# Shaping a minibinder for a DUF2017 family protein

How can a small protein cover a surface that is partly oily and partly charged? This site on a DUF2017 family protein from an Actinomycetes bacterium sets helical leucines and methionine among acidic, basic and amide side chains. A binder must bury nonpolar surface while leaving polar groups with partners or access to water.

Target sequence: MPGPFRRRKGKFTVSLGTGERELLAELCRQSRELIEDEDPSSDPSIARLFPAAYKDDPLRSLEFETNLGDSPRGGKLAAIDTLERTVESSELTEEELLTWMGAVNDFRLLLGTRIDIKEESAESDYPEGDPNHDSFQVYVYLTWLQDRMLRALGEPGVPGSVGGGR

Starting binder, 71 residues: SFRELFDEIEEEIKKQNVKSVSELISLTRHFLKEYVKEYDDDDDDDFFFFYFEFTYYFVQLVTYFYREYLQ

Folding the sequences together gives this model.
Amino acid sequence: MPGPFRRRKGKFTVSLGTGERELLAELCRQSRELIEDEDPSSDPSIARLFPAAYKDDPLRSLEFETNLGDSPRGGKLAAIDTLERTVESSELTEEELLTWMGAVNDFRLLLGTRIDIKEESAESDYPEGDPNHDSFQVYVYLTWLQDRMLRALGEPGVPGSVGGGR
Amino acid sequence: SFRELFDEIEEEIKKQNVKSVSELISLTRHFLKEYVKEYDDDDDDDFFFFYFEFTYYFVQLVTYFYREYLQ
């Protein structure tokens, strides 16, 4: 089964076309600008990237993930920097692929919030001619890409672990 | 609750002495599916909701536990 990511001796081969790599690089630039220039409390898409600090225990579950450098914003920017730096690579370490997965996860949240993805949203809500049509197609692509990264990471050195299929 | 989901996964990671990202993903998927079953059953769009809301948290959980326990 040829997918864009395949495990090979503790690393992962990356088979993405030039257009896909350019898209990821552009998403890195756009997302960095949003995160650097926006106050999390004033933009709903940015606010959802940073867990609220008000309750006793949600911070424990998420702070360690975003605590690169001195701020949660810094952790997300560092992940974007890593993806951008490695976007042309044909091989990623396990940690790099996990970093890619986290960044793509954030791209999906930013984009989905902006085009107002809801539980009932479908392709018919974003037809050709709709200003958000292209953004929805990117969102669908990123969702597929994230699933492929998860599948590659979830494949053990042990055969038969294709469970979870959906 | 989400806190209970988090704590259950963490406890099981420690009990099983999880050492691979493949095991971590499998374990996290298991608990998240059980959590979604408690939430689910209302409507055909539950699967899409899972992609946006719970898949986001699934990736967050896997990334967090990888760095905490597999590094």

Every structure here is computed, and every verdict on binding is drawn from those models, with nothing measured. Each variant alters the incumbent, the best binder so far, and its changes carry forward only if it takes that place.

## Variant 1

Q: Claim: V to T at position 59 makes a better binder than the starting design. Agree or disagree?

A: Disagree; it is predicted to bind worse. Binder V59 rests against target M101, N105 and Q146. Threonine keeps the first two and hydrogen-bonds to Q146, while the binder moves. The new bond may not repay the cost of burying a hydroxyl.

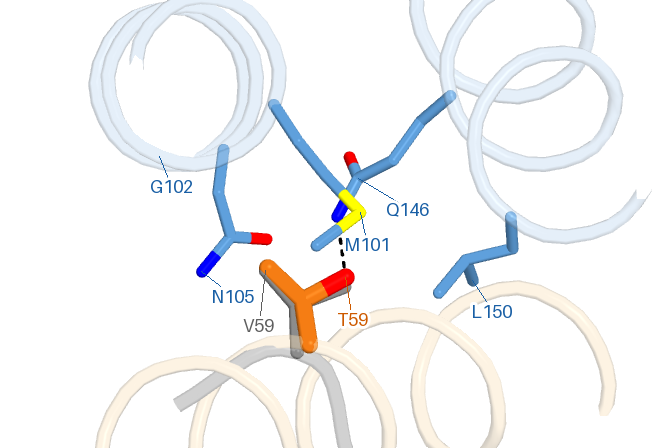
V to T at position 59 near target M101, N105 and Q146, with the old side chain gray, the new one orange and target residues blue. Only one of the repeated predictions is pictured each time, with dashes for its possible hydrogen bonds; the description keeps to bonds found in a majority of the models.

## Variant 2

Q: Does T to V at position 63 weaken or strengthen binding?

A: It strengthens predicted binding, and this variant becomes the incumbent. Threonine grazes target L98 and M101; valine grazes L98 and G102 as the binder resettles. Contact stays light, but a methyl probably suits this nonpolar patch better than a hydroxyl.

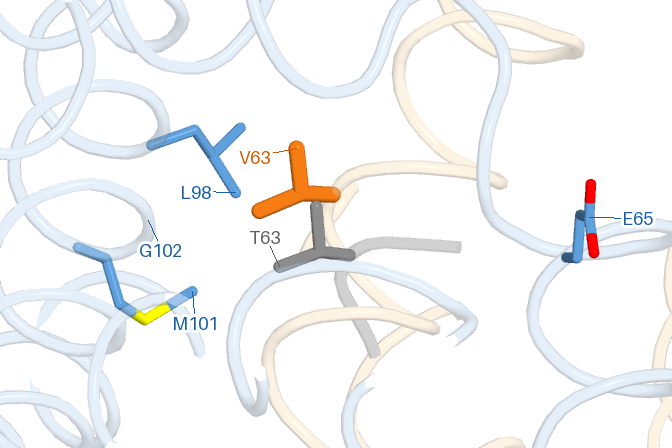
T to V at position 63, with target L98, M101 and G102.

## Variant 3

Q: True or false: with I to M at position 25 and Y to I at position 66, the binder no longer binds as well as the incumbent.

A: True, it is predicted to bind less well. Position 25 trades target L153 for L150. Isoleucine at 66 keeps target L98 and reaches L153, but gives up tyrosine's contacts with E94 and E95, including a hydrogen bond to E94. Either change could be responsible.

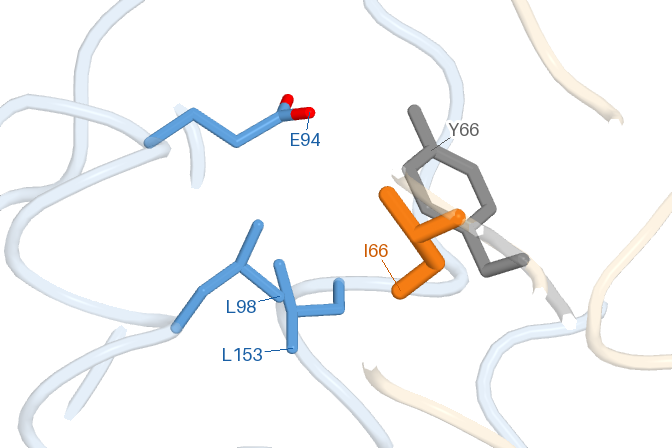
Y to I at position 66 near target E94, L98 and L153, with the old binder laid onto the new pose.

## Variant 4

Q: Do F to R at position 2, V to L at 21, Y to W at 39 and F to I at 58 favour or disfavour binding?

A: Together they disfavour predicted binding. Binder R2 gains a salt bridge to target D57, positions 21 and 58 keep their partners, and 39 stays off the interface. As the binder moves, its F52 leaves target L109 and G112, and its E53 leaves target R48. These indirect losses may outweigh the gain.

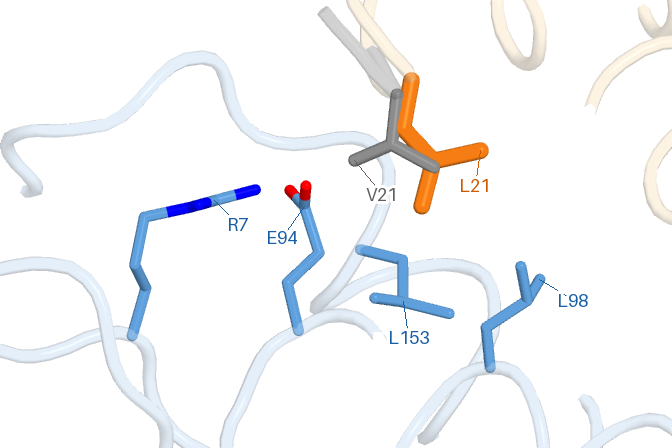
V to L at position 21, with target E94, L98 and L153.

## Variant 5

Q: Claim: V to I at position 18 improves on the incumbent. Agree or disagree?

A: Disagree; predicted binding is about equal, so the incumbent stays. Neither side chain at this loop position makes lasting contact with the target, so the extra carbon has little to offer.

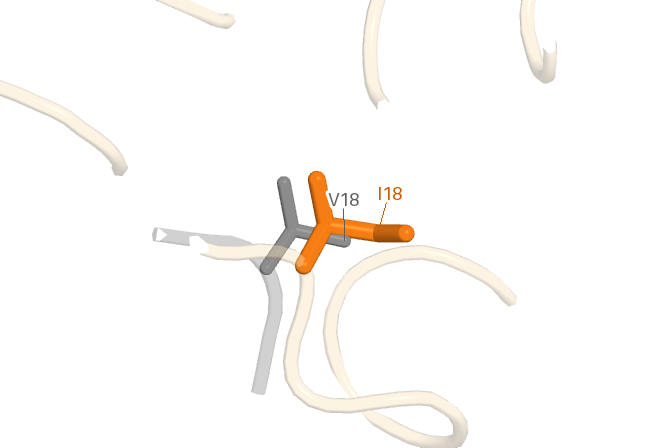
V to I at position 18, with no target residue close enough to draw.

## Variant 6

Q: Does F to N at position 48 weaken or strengthen binding?

A: Neither; predicted binding is steady. In the incumbent this loop phenylalanine has no consistent target partner, and asparagine only brushes target E119 and E120. The ring seems dispensable.

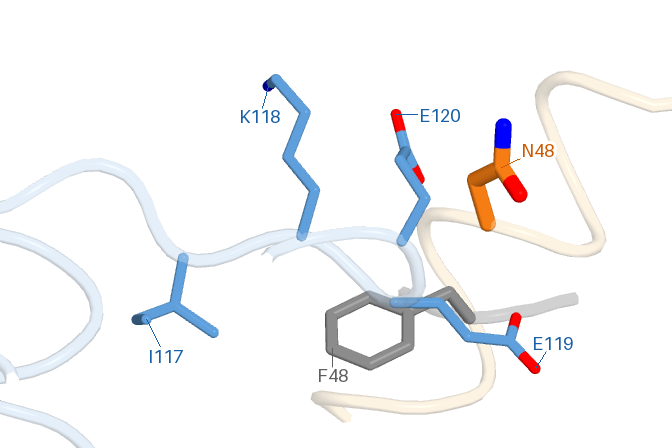
F to N at position 48, with target E119 and E120.

## Variant 7

Q: True or false: with R to E at position 3 and F to L at 48, the binder falls behind the incumbent.

A: False; it is predicted to bind about as well. Position 3 loses its contact with target E63, and 48 remains unengaged. Both appear peripheral here, even allowing a charge reversal at 3.

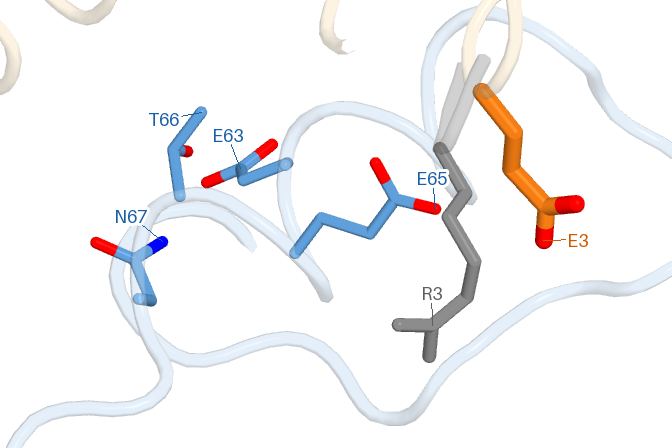
R to E at position 3, with target E63, T66 and N67.

## Variant 8

Q: Do F to Y at position 52, E to R at 53, Q to E at 60 and Y to S at 66 favour or disfavour binding?

A: They disfavour it in the model. Position 52 leaves target R108, L109 and G112 for glancing contacts, and 53 loses its salt bridge to target R48. Binder E60 pairs with target K76 but sits near the like-charged D106. Serine at 66 retains only target L98. The cost cannot be assigned to one change.

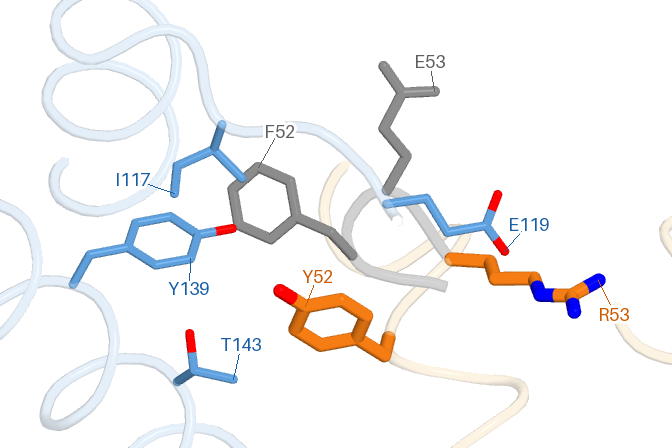
F to Y at position 52 and E to R at 53 near target I117, E119 and Y139, with the old binder laid onto the new pose.

## Variant 9

Q: Claim: F to D at position 58 makes a better binder. Agree or disagree?

A: Disagree; it is expected to bind worse. Phenylalanine lies against target L150, whereas aspartate finds no stable partner and the binder repositions. A small charged group is probably a poor cover for leucine.

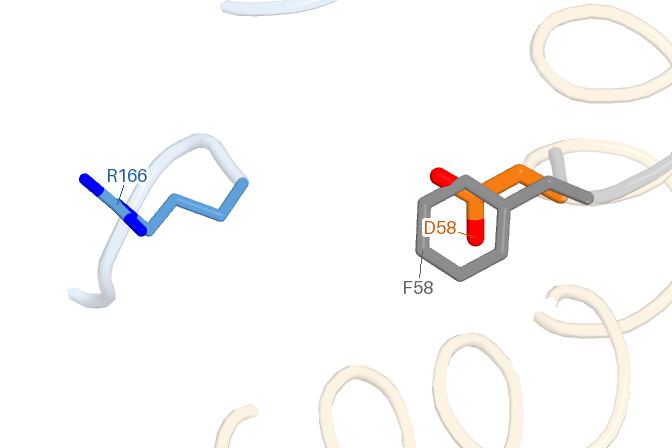
F to D at position 58 near target R166, with the old binder laid onto the new pose.

## Variant 10

Q: Does F to I at position 50 weaken or strengthen binding?

A: Neither; computed binding holds level. This loop position makes no regular target contact with either side chain, which likely explains the tolerance.

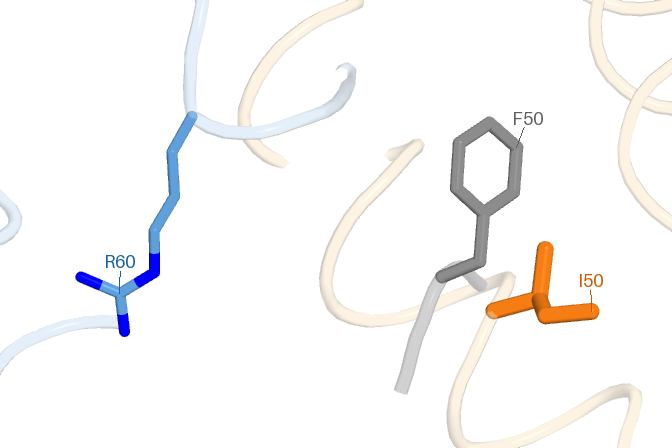
F to I at position 50, with target R60.

## Variant 11

Q: True or false: R to E at position 3 with V to I at 62 leaves the binder weaker than the incumbent.

A: False; predicted binding is much the same. Position 3 again releases target E63, while 62 adds a light touch on target L150 to those on L98 and M101. Binder Y66 loses its hydrogen bond to target E94, suggesting that this bond is not essential.

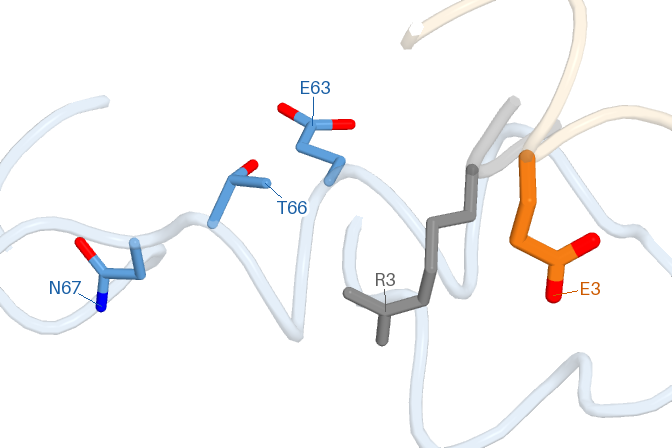
R to E at position 3, with target E63, T66 and N67.

## Variant 12

Q: Does V to S at position 63 favour or disfavour binding?

A: It disfavours predicted binding. Serine gives up valine's light contacts with target L98 and G102 and only skims M101, while binder Y66 parts from target E94. Serine and threonine both trail valine here, pointing to a preference for a nonpolar side chain.

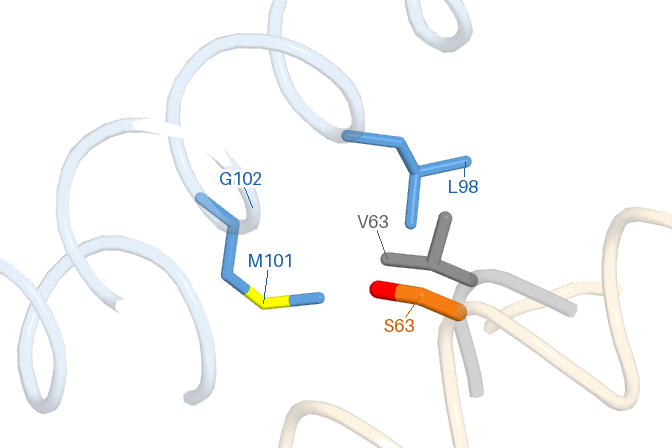
V to S at position 63, with target L98, M101 and G102.

## Variant 13

Q: Claim: E to G at position 23, Y to N at 39, Y to S at 56 and Q to A at 60 improve binding. Agree or disagree?

A: Disagree; predicted binding is far worse. Serine at 56 keeps the backbone hydrogen bond to target N105 and contact with L109, but loses tyrosine's packing against N105. Alanine at 60 no longer reaches target L68, K76 or D106. Positions 23 and 39 make little or no contact, though glycine may loosen their helix. The effects cannot be separated.

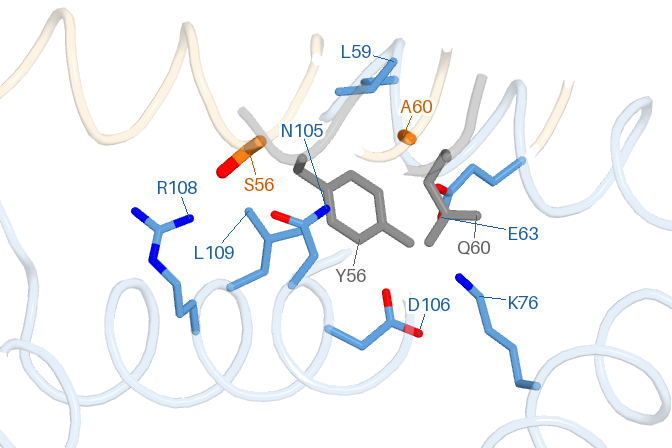
Y to S at position 56 and Q to A at 60, with target K76, N105, D106 and L109.

## Variant 14

Q: Do F to I at position 52 and Y to Q at 64 weaken or strengthen binding?

A: They weaken predicted binding greatly. Position 52 keeps target Y139 and forms a backbone hydrogen bond to R108, but loses L109 and G112. Position 64 drops faint contacts with target N67 and L68. The binder also slips from target R48 and E94, so the pair may disturb the whole fit.

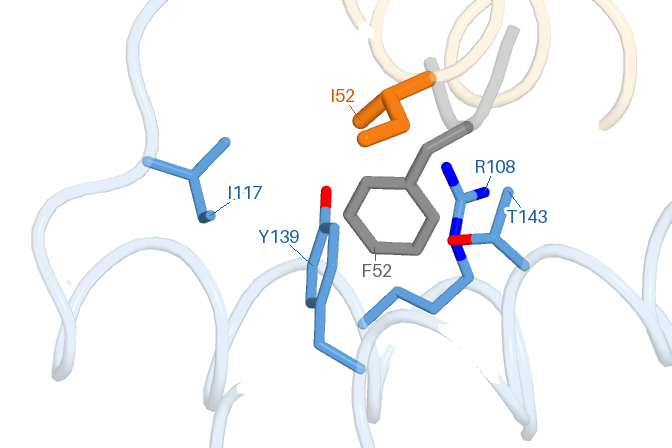
F to I at position 52 near target R108, I117 and Y139, with the old binder laid onto the new pose.

## Variant 15

Q: True or false: with F to N at position 6, the binder no longer matches the incumbent.

A: False; it is modelled to bind about equally. Phenylalanine only grazes target L68 and asparagine has no regular partner, so little seems to be lost.

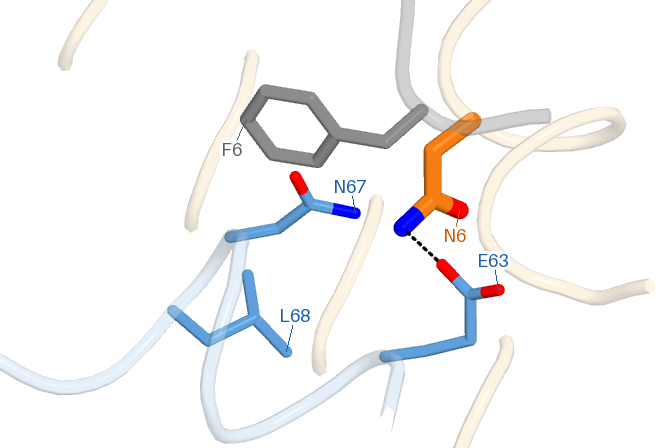
F to N at position 6, with target E63, N67 and L68.

## Variant 16

Q: Do F to M at position 47, Y to R at 57, V to L at 59 and Q to H at 71 favour or disfavour binding?

A: They strongly disfavour predicted binding. In the incumbent, 47 is unengaged, 57 meets target R60, 59 sits against target M101, N105 and Q146, and 71 hydrogen-bonds to target E95. The variant cannot be placed reliably, so its contacts are unknown. Charge repulsion at 57 and crowding at 59 are only guesses.

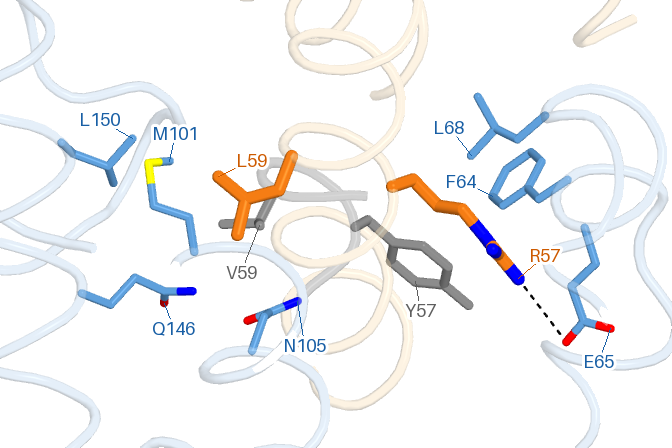
V to L at position 59 and Y to R at 57, with target M101, N105 and Q146.

## Variant 17

Q: Claim: Y to P at position 51 with F to R at 52 makes a better binder. Agree or disagree?

A: Agree, it is predicted to bind better and becomes the incumbent. Position 52 leaves target R108, L109, G112 and Y139 to lie along I117 and hydrogen-bond to its backbone, while its own backbone bonds to target E119. Position 51, previously unengaged, now brushes E119. Arginine may suit this loop's exposed carbonyls, and proline may steady the start of the binder's helix, but neither is tested alone. The gain comes despite binder E53 losing its salt bridge to target R48.

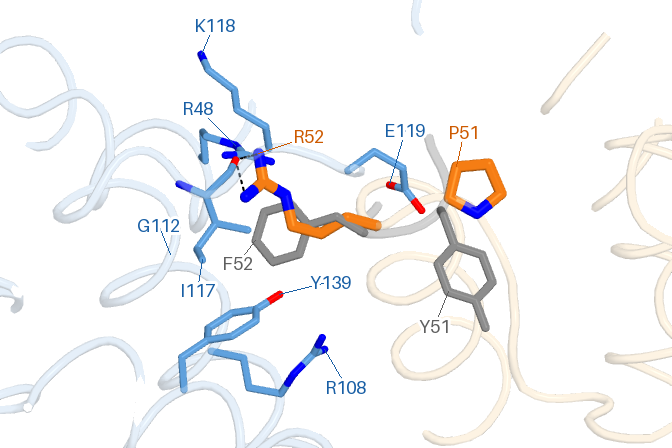
F to R at position 52 and Y to P at 51, with target I117, K118 and E119.

## Variant 18

Q: Do F to E at position 6, V to I at 21, F to G at 50 and Y to F at 64 weaken or strengthen binding?

A: They strengthen predicted binding, giving a new incumbent. Position 6 trades target L62 for packing and a hydrogen bond with Y54. Position 21 keeps target E94 and L153 but loses L98, 50 still skims target E119, and 64 remains unengaged. Binder R52 gains contact with target E119 and a bond to the S121 backbone, and binder E53 regains target R48. Glycine may let the loop settle, though the credit belongs to the set.

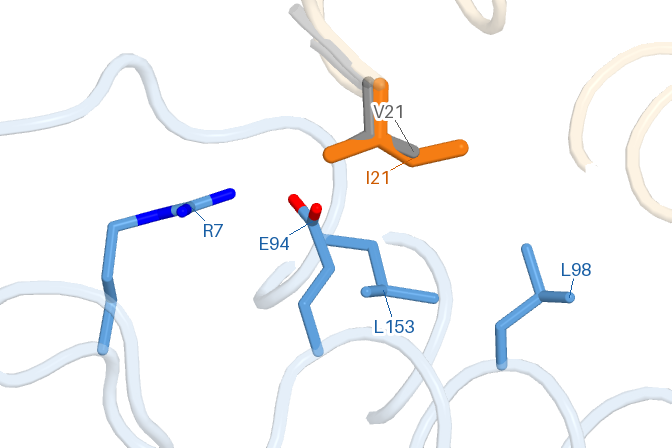
V to I at position 21, with target E94, L98 and L153.

## The resulting design

The best design is variant 18, which also carries the changes from variants 2 and 17. It is predicted to bind far better than the start, with a confidently modelled interface.

Final sequence: SFRELEDEIEEEIKKQNVKSISELISLTRHFLKEYVKEYDDDDDDDFFFGPREFTYYFVQLVVFFYREYLQ

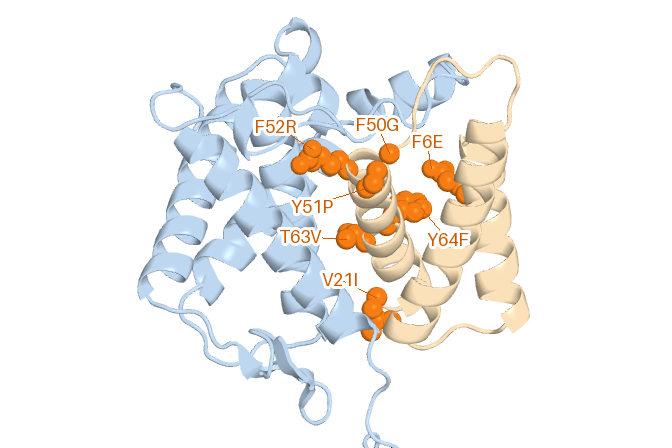
The whole final complex, with the target pale blue, the binder pale orange and side chains that differ from the start as orange spheres.

## What this target wants

The predictions favour nonpolar cover for target L98, M101, L150 and L153. Binder F58, V59 and V63 have the clearest support from single changes, with I21 and I25 extending the patch. Binder Y56 lies across target N105 and L109, and Y66 spans target L98 and the acidic E94 and E95, though both are varied only alongside other changes.

Around this core, the models favour polar partners: binder R52, introduced with P51, bonds to the target backbone at K118, E119 and S121. Binder E53 pairs with target R48, E6 with target Y54, and Q71 with target E95. Positions 3, 18, 48 and 50 tolerate the replacements tried.

The predictions argue against a hydroxyl at 59 or 63 and aspartate at 58, and suggest caution in shrinking the tyrosines at 56 and 66. A new hydrogen bond or salt bridge does not guarantee better predicted binding when the rest of the fit is disturbed.